Client: Which surface of the target, dynein light chain Tctex-type 1, does this minibinder cover?

Consultant: An exposed strand edge, the sheet beside it and a flanking helix. All structures and binding changes here come from computation rather than measurement.

Client: The target's sequence is MEEYHSGDEVSFNPDDASNVVKECIEGIIGGVDYSQNKVNQWTASIVEHSLTQLVKQGKPFKYIVNCAVMQKSGAGLHTANSCYWDTTTDGSCTVRWENRTMYCVVSVFAVAIAL

The starting binder, our first reference, is MSSLERLRKIAEENGYELTVDDEKIILKIDGGPEIIIPPDAEEVRMAFAFVDDSGKIDVVNTQFKNGKLLNQ

The predicted pose of the binder on its target:
């Protein structure tokens, strides 16, 4: 885990955050099919583990992490990401993941804090 | 305080804007809104995580069903 350093490396790095998130998604739901009984536990675990790992990096940011999971139904999901989630803002990143039975979208919102 | 009000408090204290209504949750930081509207999905299950005032991780679950936010 890297220590905080002055300079340009204090900015939010969406590639690093995306990698943390991808590992958390795969670790929690990478091997499972959608289950209505478990999905609340999955969304909570994904955001909690992602936030824990981001905080452990020791960078001077505060975060909000969001996770949304939707069952694949063939008709109902194709518009959620295309209409309303924007991945191009400074201080945020969005990871889109899917398997055969569900979609998962995780967003990280970061704001720098003064040390 | 409701689950979403805890999220709103943390968002406001840290410079995020949070808007919640029956059809969407908007969390906005510098430069742009993010809006989640699942118009065709029967159900969207969501969670938010953040560090609260005491330094502990807090998690809020919520969901949309048939395009409407179900509170808490």

The first design puts lysine in place of Pro38, which has no steady contact, and tyrosine in place of Arg45, which touches the target's Val39, Asn40 and Val69. Is that bad news for binding?

Consultant: No, predicted binding rises, and this becomes the reference. Lys38 pairs backbones with the target's Tyr84, which proline, lacking an amide hydrogen, may have prevented. Tyr45 trades a hydrogen bond to the target's Asn40 for one to Gln36. Either swap could be responsible.

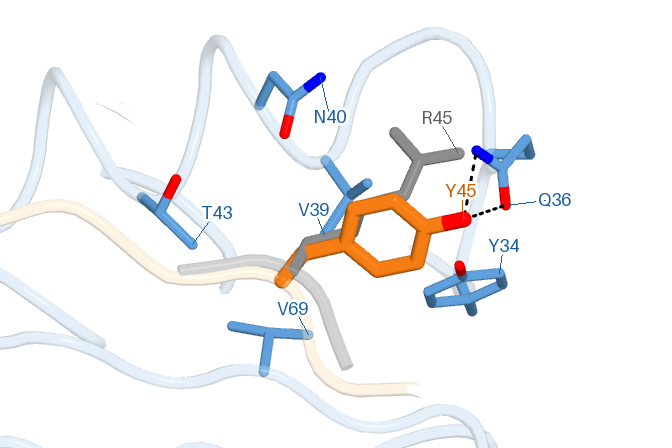
Tyrosine in place of Arg45 near the target's Gln36, Val39 and Asn40, with the old side chain gray, the new orange and target residues blue. In every panel, a dashed line is a polar contact in that particular model; the description keeps to bonds found in a majority of the models.

Client: Take serine in place of Thr19, which has no steady contact, and threonine in place of Ile36, which pairs backbones with the target's Asp86. Improvement or regression?

Consultant: Neither; it is predicted to perform on par, so the reference stays. Ser19 remains uninvolved, and Thr36 keeps the pairing, probably because both side chains suit a strand.

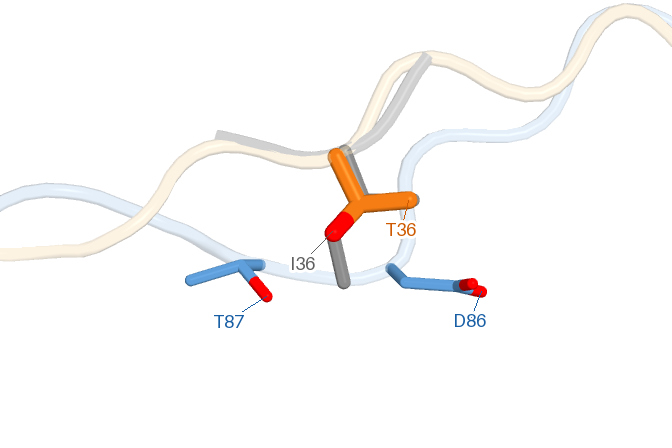
Threonine in place of Ile36, by the target's Asp86 and Thr87.

Client: Is threonine in place of both Ile36 and Lys38, which pair with the target's Asp86 and Tyr84, better, worse or the same?

Consultant: Worse, the model says. Both positions lose contact. Since Thr36 was tolerated before, suspicion falls on Thr38 or the combination.

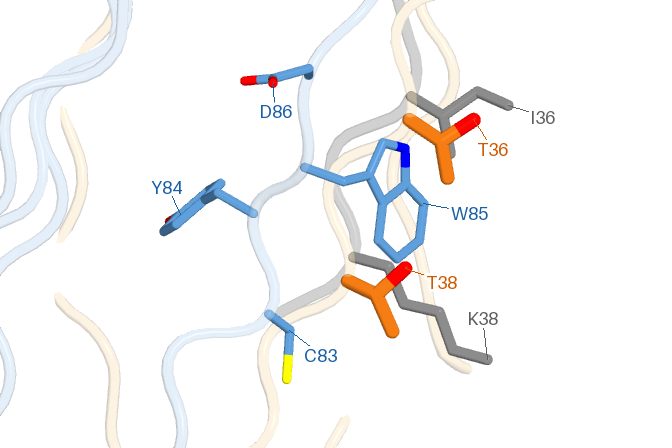
Threonine in place of Ile36 and Lys38, near the target's Tyr84 and Asp86.

Client: With isoleucine in place of Tyr45, which touches the target's Gln36, and leucine in place of Ala47, which sits against its Thr43 and Val47, how well does it bind?

Consultant: Far less well, by prediction. Ile45 loses the target's Gln36, while Leu47 reaches its Ala44 and the binder's Ala49 and Val59 lose helix contacts. Leucine may wedge the helix away.

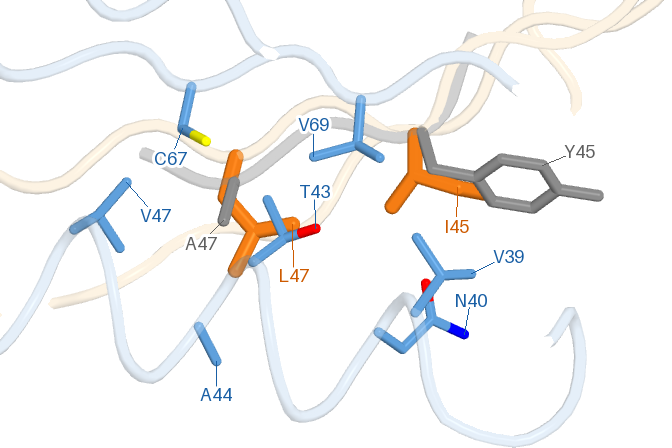
Leucine in place of Ala47 and isoleucine in place of Tyr45, by the target's Val39, Thr43 and Val47.

Client: Next is threonine in place of Glu34, whose backbone bonds to the target's Thr88, and tryptophan in place of Ala49, which rests on its Val47 and Leu51. Bad news?

Consultant: Yes, predicted binding suffers badly. Thr34 loses those bonds, and Trp49 extends to the target's Glu48. The ring is probably too large for the space beside the helix.

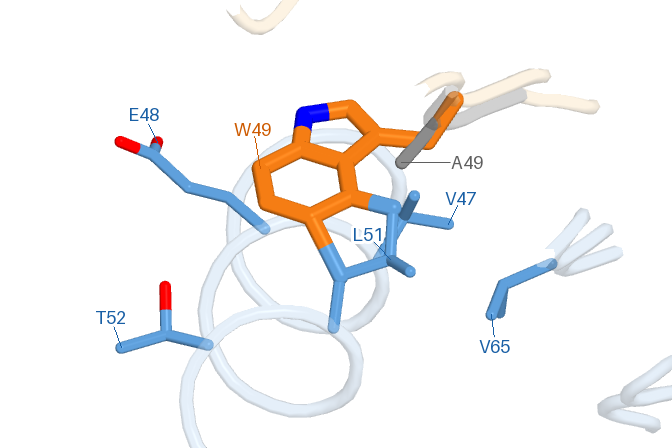
Tryptophan in place of Ala49, near the target's Val47, Glu48 and Leu51.

Client: Is aspartate in place of Glu34, bonded to the target's Thr88, with glutamate in place of Asp53, salt-bridged to its Lys62, an improvement or a regression?

Consultant: Neither, in the model. Asp34 retains a bond to the target's Thr88. Glu53 loses the salt bridge, which therefore seems dispensable.

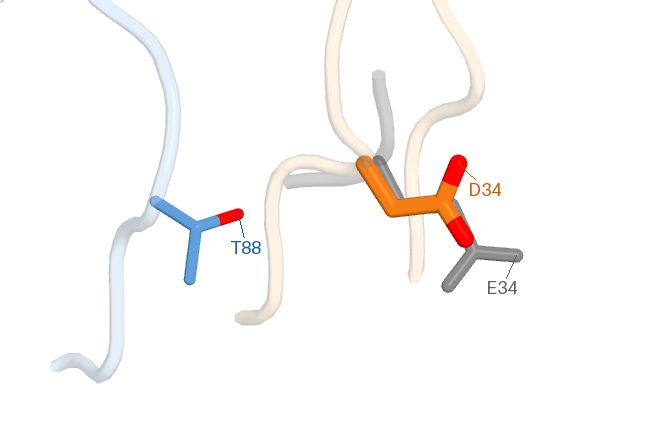
Aspartate in place of Glu34, beside the target's Thr88.

Client: How about histidine in place of Tyr16, on the target's Ile64, and glutamate in place of Ala47, against its Thr43 and Val47: better, worse or the same?

Consultant: Much worse, as computed. His16 keeps its contact, while Glu47 adds the target's Ala44. Pushing a larger, charged group into that mostly nonpolar spot is the likelier cost.

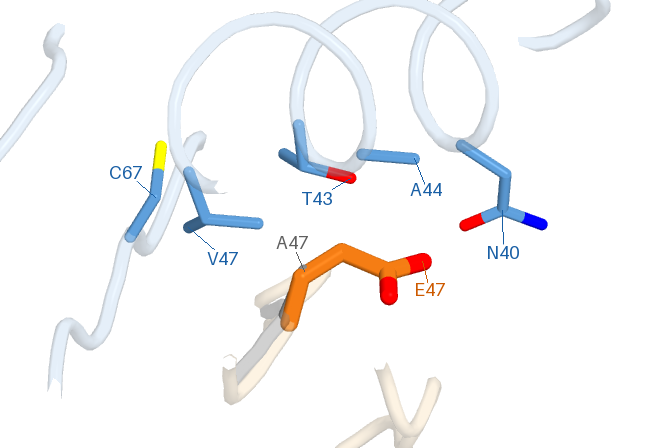
Glutamate in place of Ala47, near the target's Thr43, Ala44 and Val47.

Client: Suppose serine goes in place of Ile35, on the target's Thr89 and Phe109, and phenylalanine in place of Val44, on its Ala68 and Met70. How well does that bind?

Consultant: The prediction is far weaker binding. Ser35 retains only the target's Phe109, and Phe44 finds no new partners. Lost hydrophobic packing or added bulk could explain it.

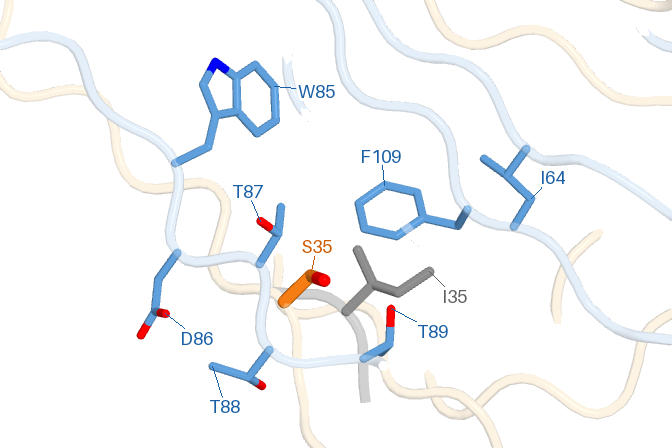
Serine in place of Ile35, near the target's Thr89 and Phe109.

Client: Is it bad news to put proline in place of Tyr16, on the target's Ile64, and methionine in place of Glu34, bonded to its Thr88?

Consultant: Yes, modelled binding drops. Pro16 still touches the target's Ile64, but Met34 makes no steady contact. That loss may matter, or proline may distort the loop at 16.

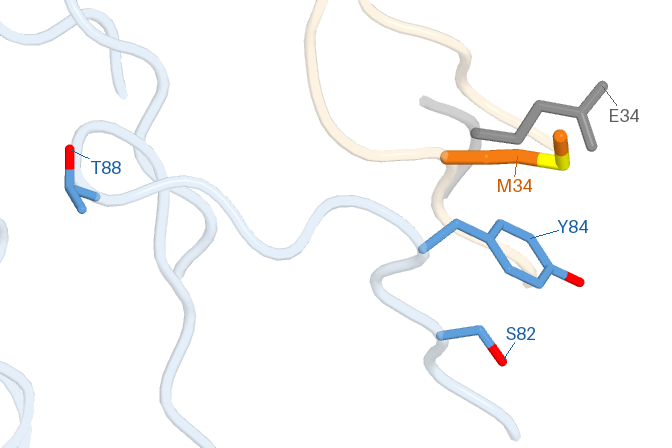
Methionine in place of Glu34, with the target's Tyr84 and Thr88.

Client: Now leucine in place of Ala49, on the target's Val47 and Leu51, and tryptophan in place of Phe50, on its Ile64. Improvement or regression?

Consultant: A large predicted regression. The model cannot place the binder reliably, so the new contacts are unknown. Crowding on both faces of the strand is one guess.

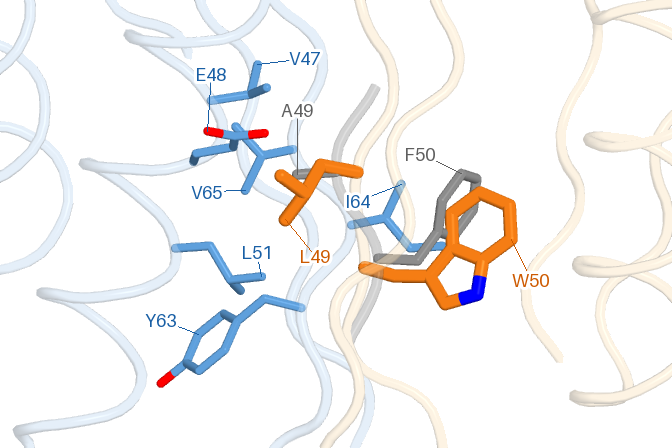
Leucine in place of Ala49 and tryptophan in place of Phe50, with the target's Val47, Leu51 and Ile64.

Client: Consider glutamate in place of Asp40, which grazes the target's Ser82, and proline in place of Asn61, hydrogen-bonded to its Asn40 and Thr43. Better, worse or the same?

Consultant: About the same, by prediction. Glu40 stays peripheral and Pro61 loses those bonds, suggesting they contribute little.

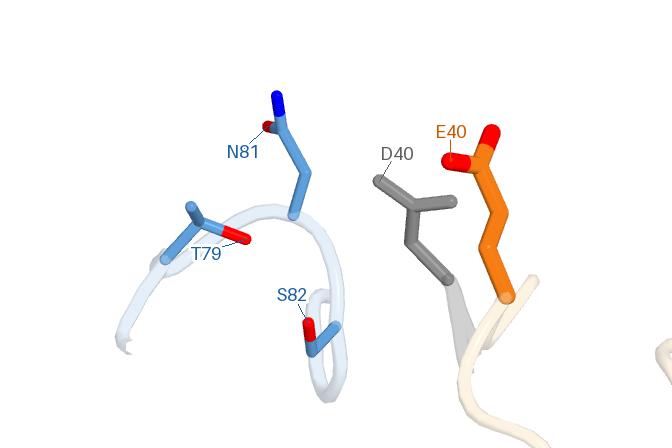
Glutamate in place of Asp40, near the target's Asn81 and Ser82.

Client: How well does it bind with phenylalanine in place of both Ala41, on the target's Met70, and Ala49, on its Val47 and Leu51?

Consultant: Far less well, the model expects. Both rings gain partners, but the binder's Ala47 loses the target's Val47. Crowding at 49 would fit the earlier designs, though that position never changes alone.

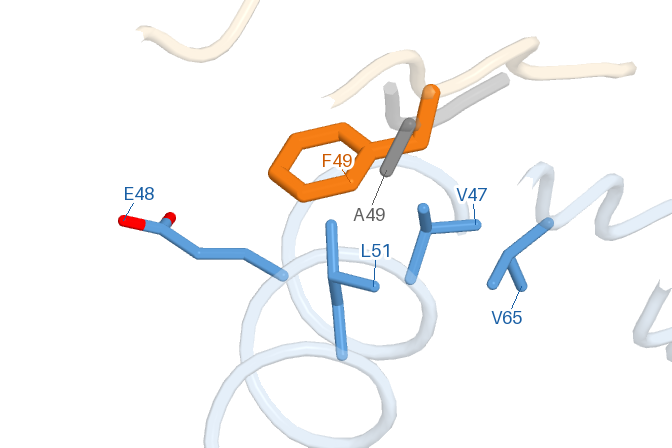
Phenylalanine in place of Ala49, by the target's Val47, Leu51 and Val65.

Client: Is valine in place of Ile36, paired with the target's Asp86, plus tyrosine in place of Pro39, on its Cys83, bad news?

Consultant: No, predicted binding rises, giving a new reference. Val36 only brushes the target's Trp85, while Tyr39 lies across its Ala68 and Met70. Covering that hydrophobic patch plausibly drives the gain, though neither swap is isolated.

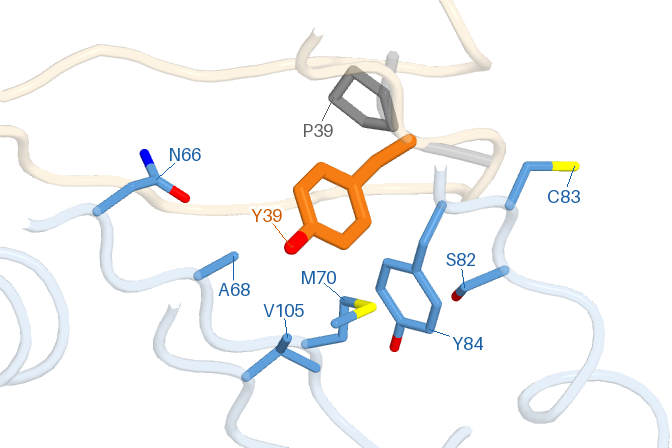
Tyrosine in place of Pro39, near the target's Ala68, Met70 and Cys83.

Client: Then asparagine in place of Asp40, grazing the target's Cys83, and lysine in place of Val44, on its Ala68 and Met70: improvement or regression?

Consultant: A large regression in the model. The binder shifts, Asn40 loses touch, Lys44 hardly makes contact, and Tyr39 leaves the patch. A long, charged side chain probably suits that surface poorly.

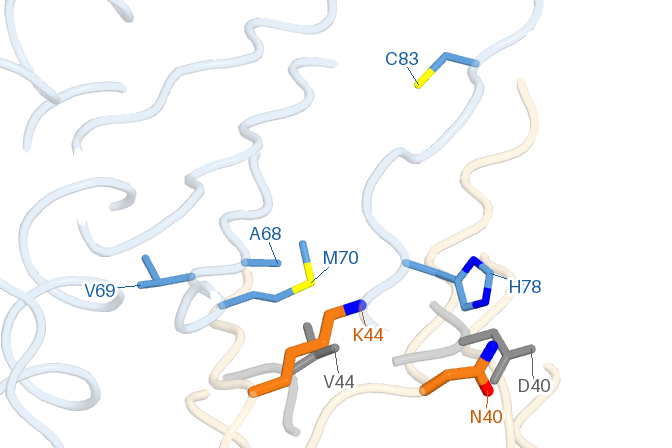
Lysine in place of Val44 and asparagine in place of Asp40, near the target's Ala68, Met70 and Cys83.

Client: Is proline in place of Glu34, with arginine in place of Lys38, better, worse or the same? The old residues now only skim the target's Thr88 and Tyr84, respectively.

Consultant: Better, as predicted, and it becomes the reference. Pro34 makes little contact, while Arg38 rests on the target's Tyr84. Arginine's flat, charged tip suits aromatic rings, though proline might also help by stiffening its loop.

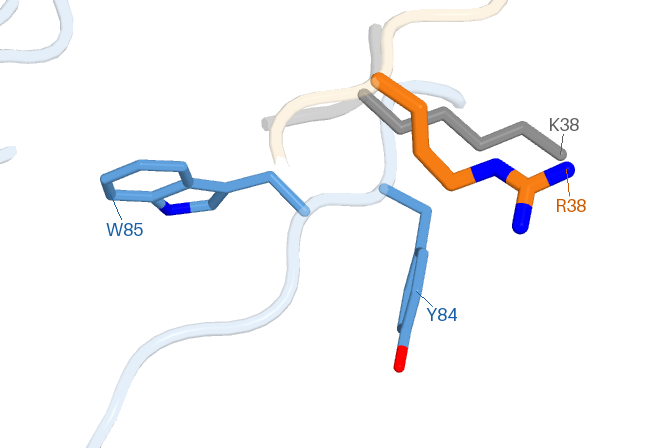
Arginine in place of Lys38, beside the target's Tyr84 and Trp85.

Client: After tyrosine in place of Arg38, on the target's Tyr84, and lysine in place of Glu43, lightly touching its Gln36, Val69 and Met70, how well does it bind?

Consultant: Less well, by prediction. Tyr38 only grazes the target's Tyr84, Lys43 stays peripheral, and Tyr39 slips off the target's Met70. The lost packing or the charge reversal may be responsible.

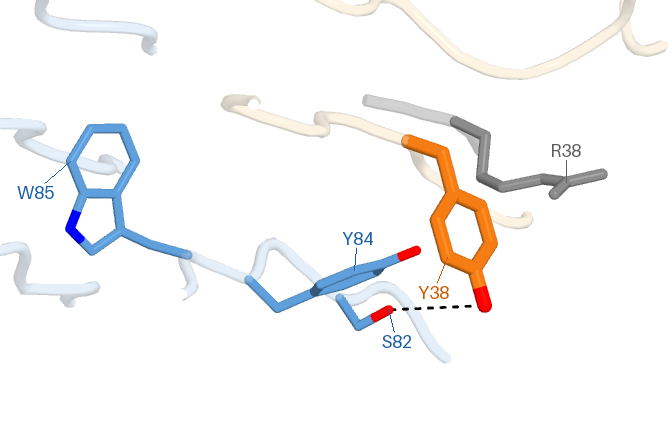
Tyrosine in place of Arg38, near the target's Ser82, Tyr84 and Trp85.

Client: Which design is best overall?

Consultant: The one carrying Pro34, Val36, Arg38, Tyr39 and Tyr45. Its modelled interface is confident, and it is predicted to bind far better than the start: MSSLERLRKIAEENGYELTVDDEKIILKIDGGPPIVIRYDAEEVYMAFAFVDDSGKIDVVNTQFKNGKLLNQ

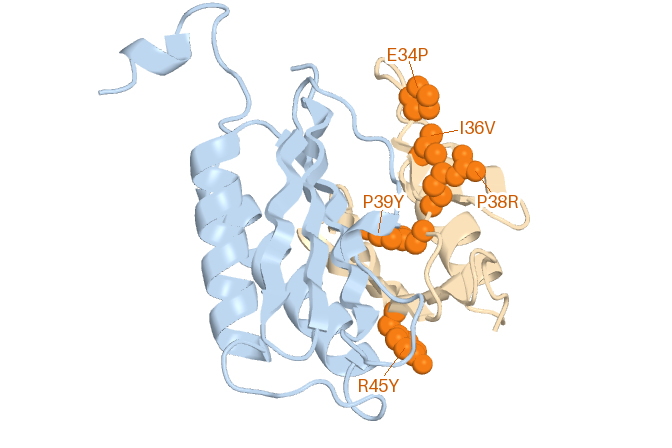
The final complex, with the target pale blue, the binder pale orange and changed side chains as orange spheres.

Client: So what does this target want?

Consultant: The predictions favor a binder strand whose positions 45, 47 and 49 pair backbones with the target's Val69, Cys67 and Val65, with small alanines at 47 and 49 facing the helix. They favor tyrosine at 45 by the target's Gln36, arginine at 38 on its Tyr84, and hydrophobic cover from Tyr39 and Val44 around its Met70 and from Ile35 on its Phe109. The polar contacts at binder positions 53 and 61 look optional. Since swaps come in pairs, the cautions are inferences: avoid bulk at 47 and 49, charge at 47, bulk or charge at 44, and a small polar residue at 35.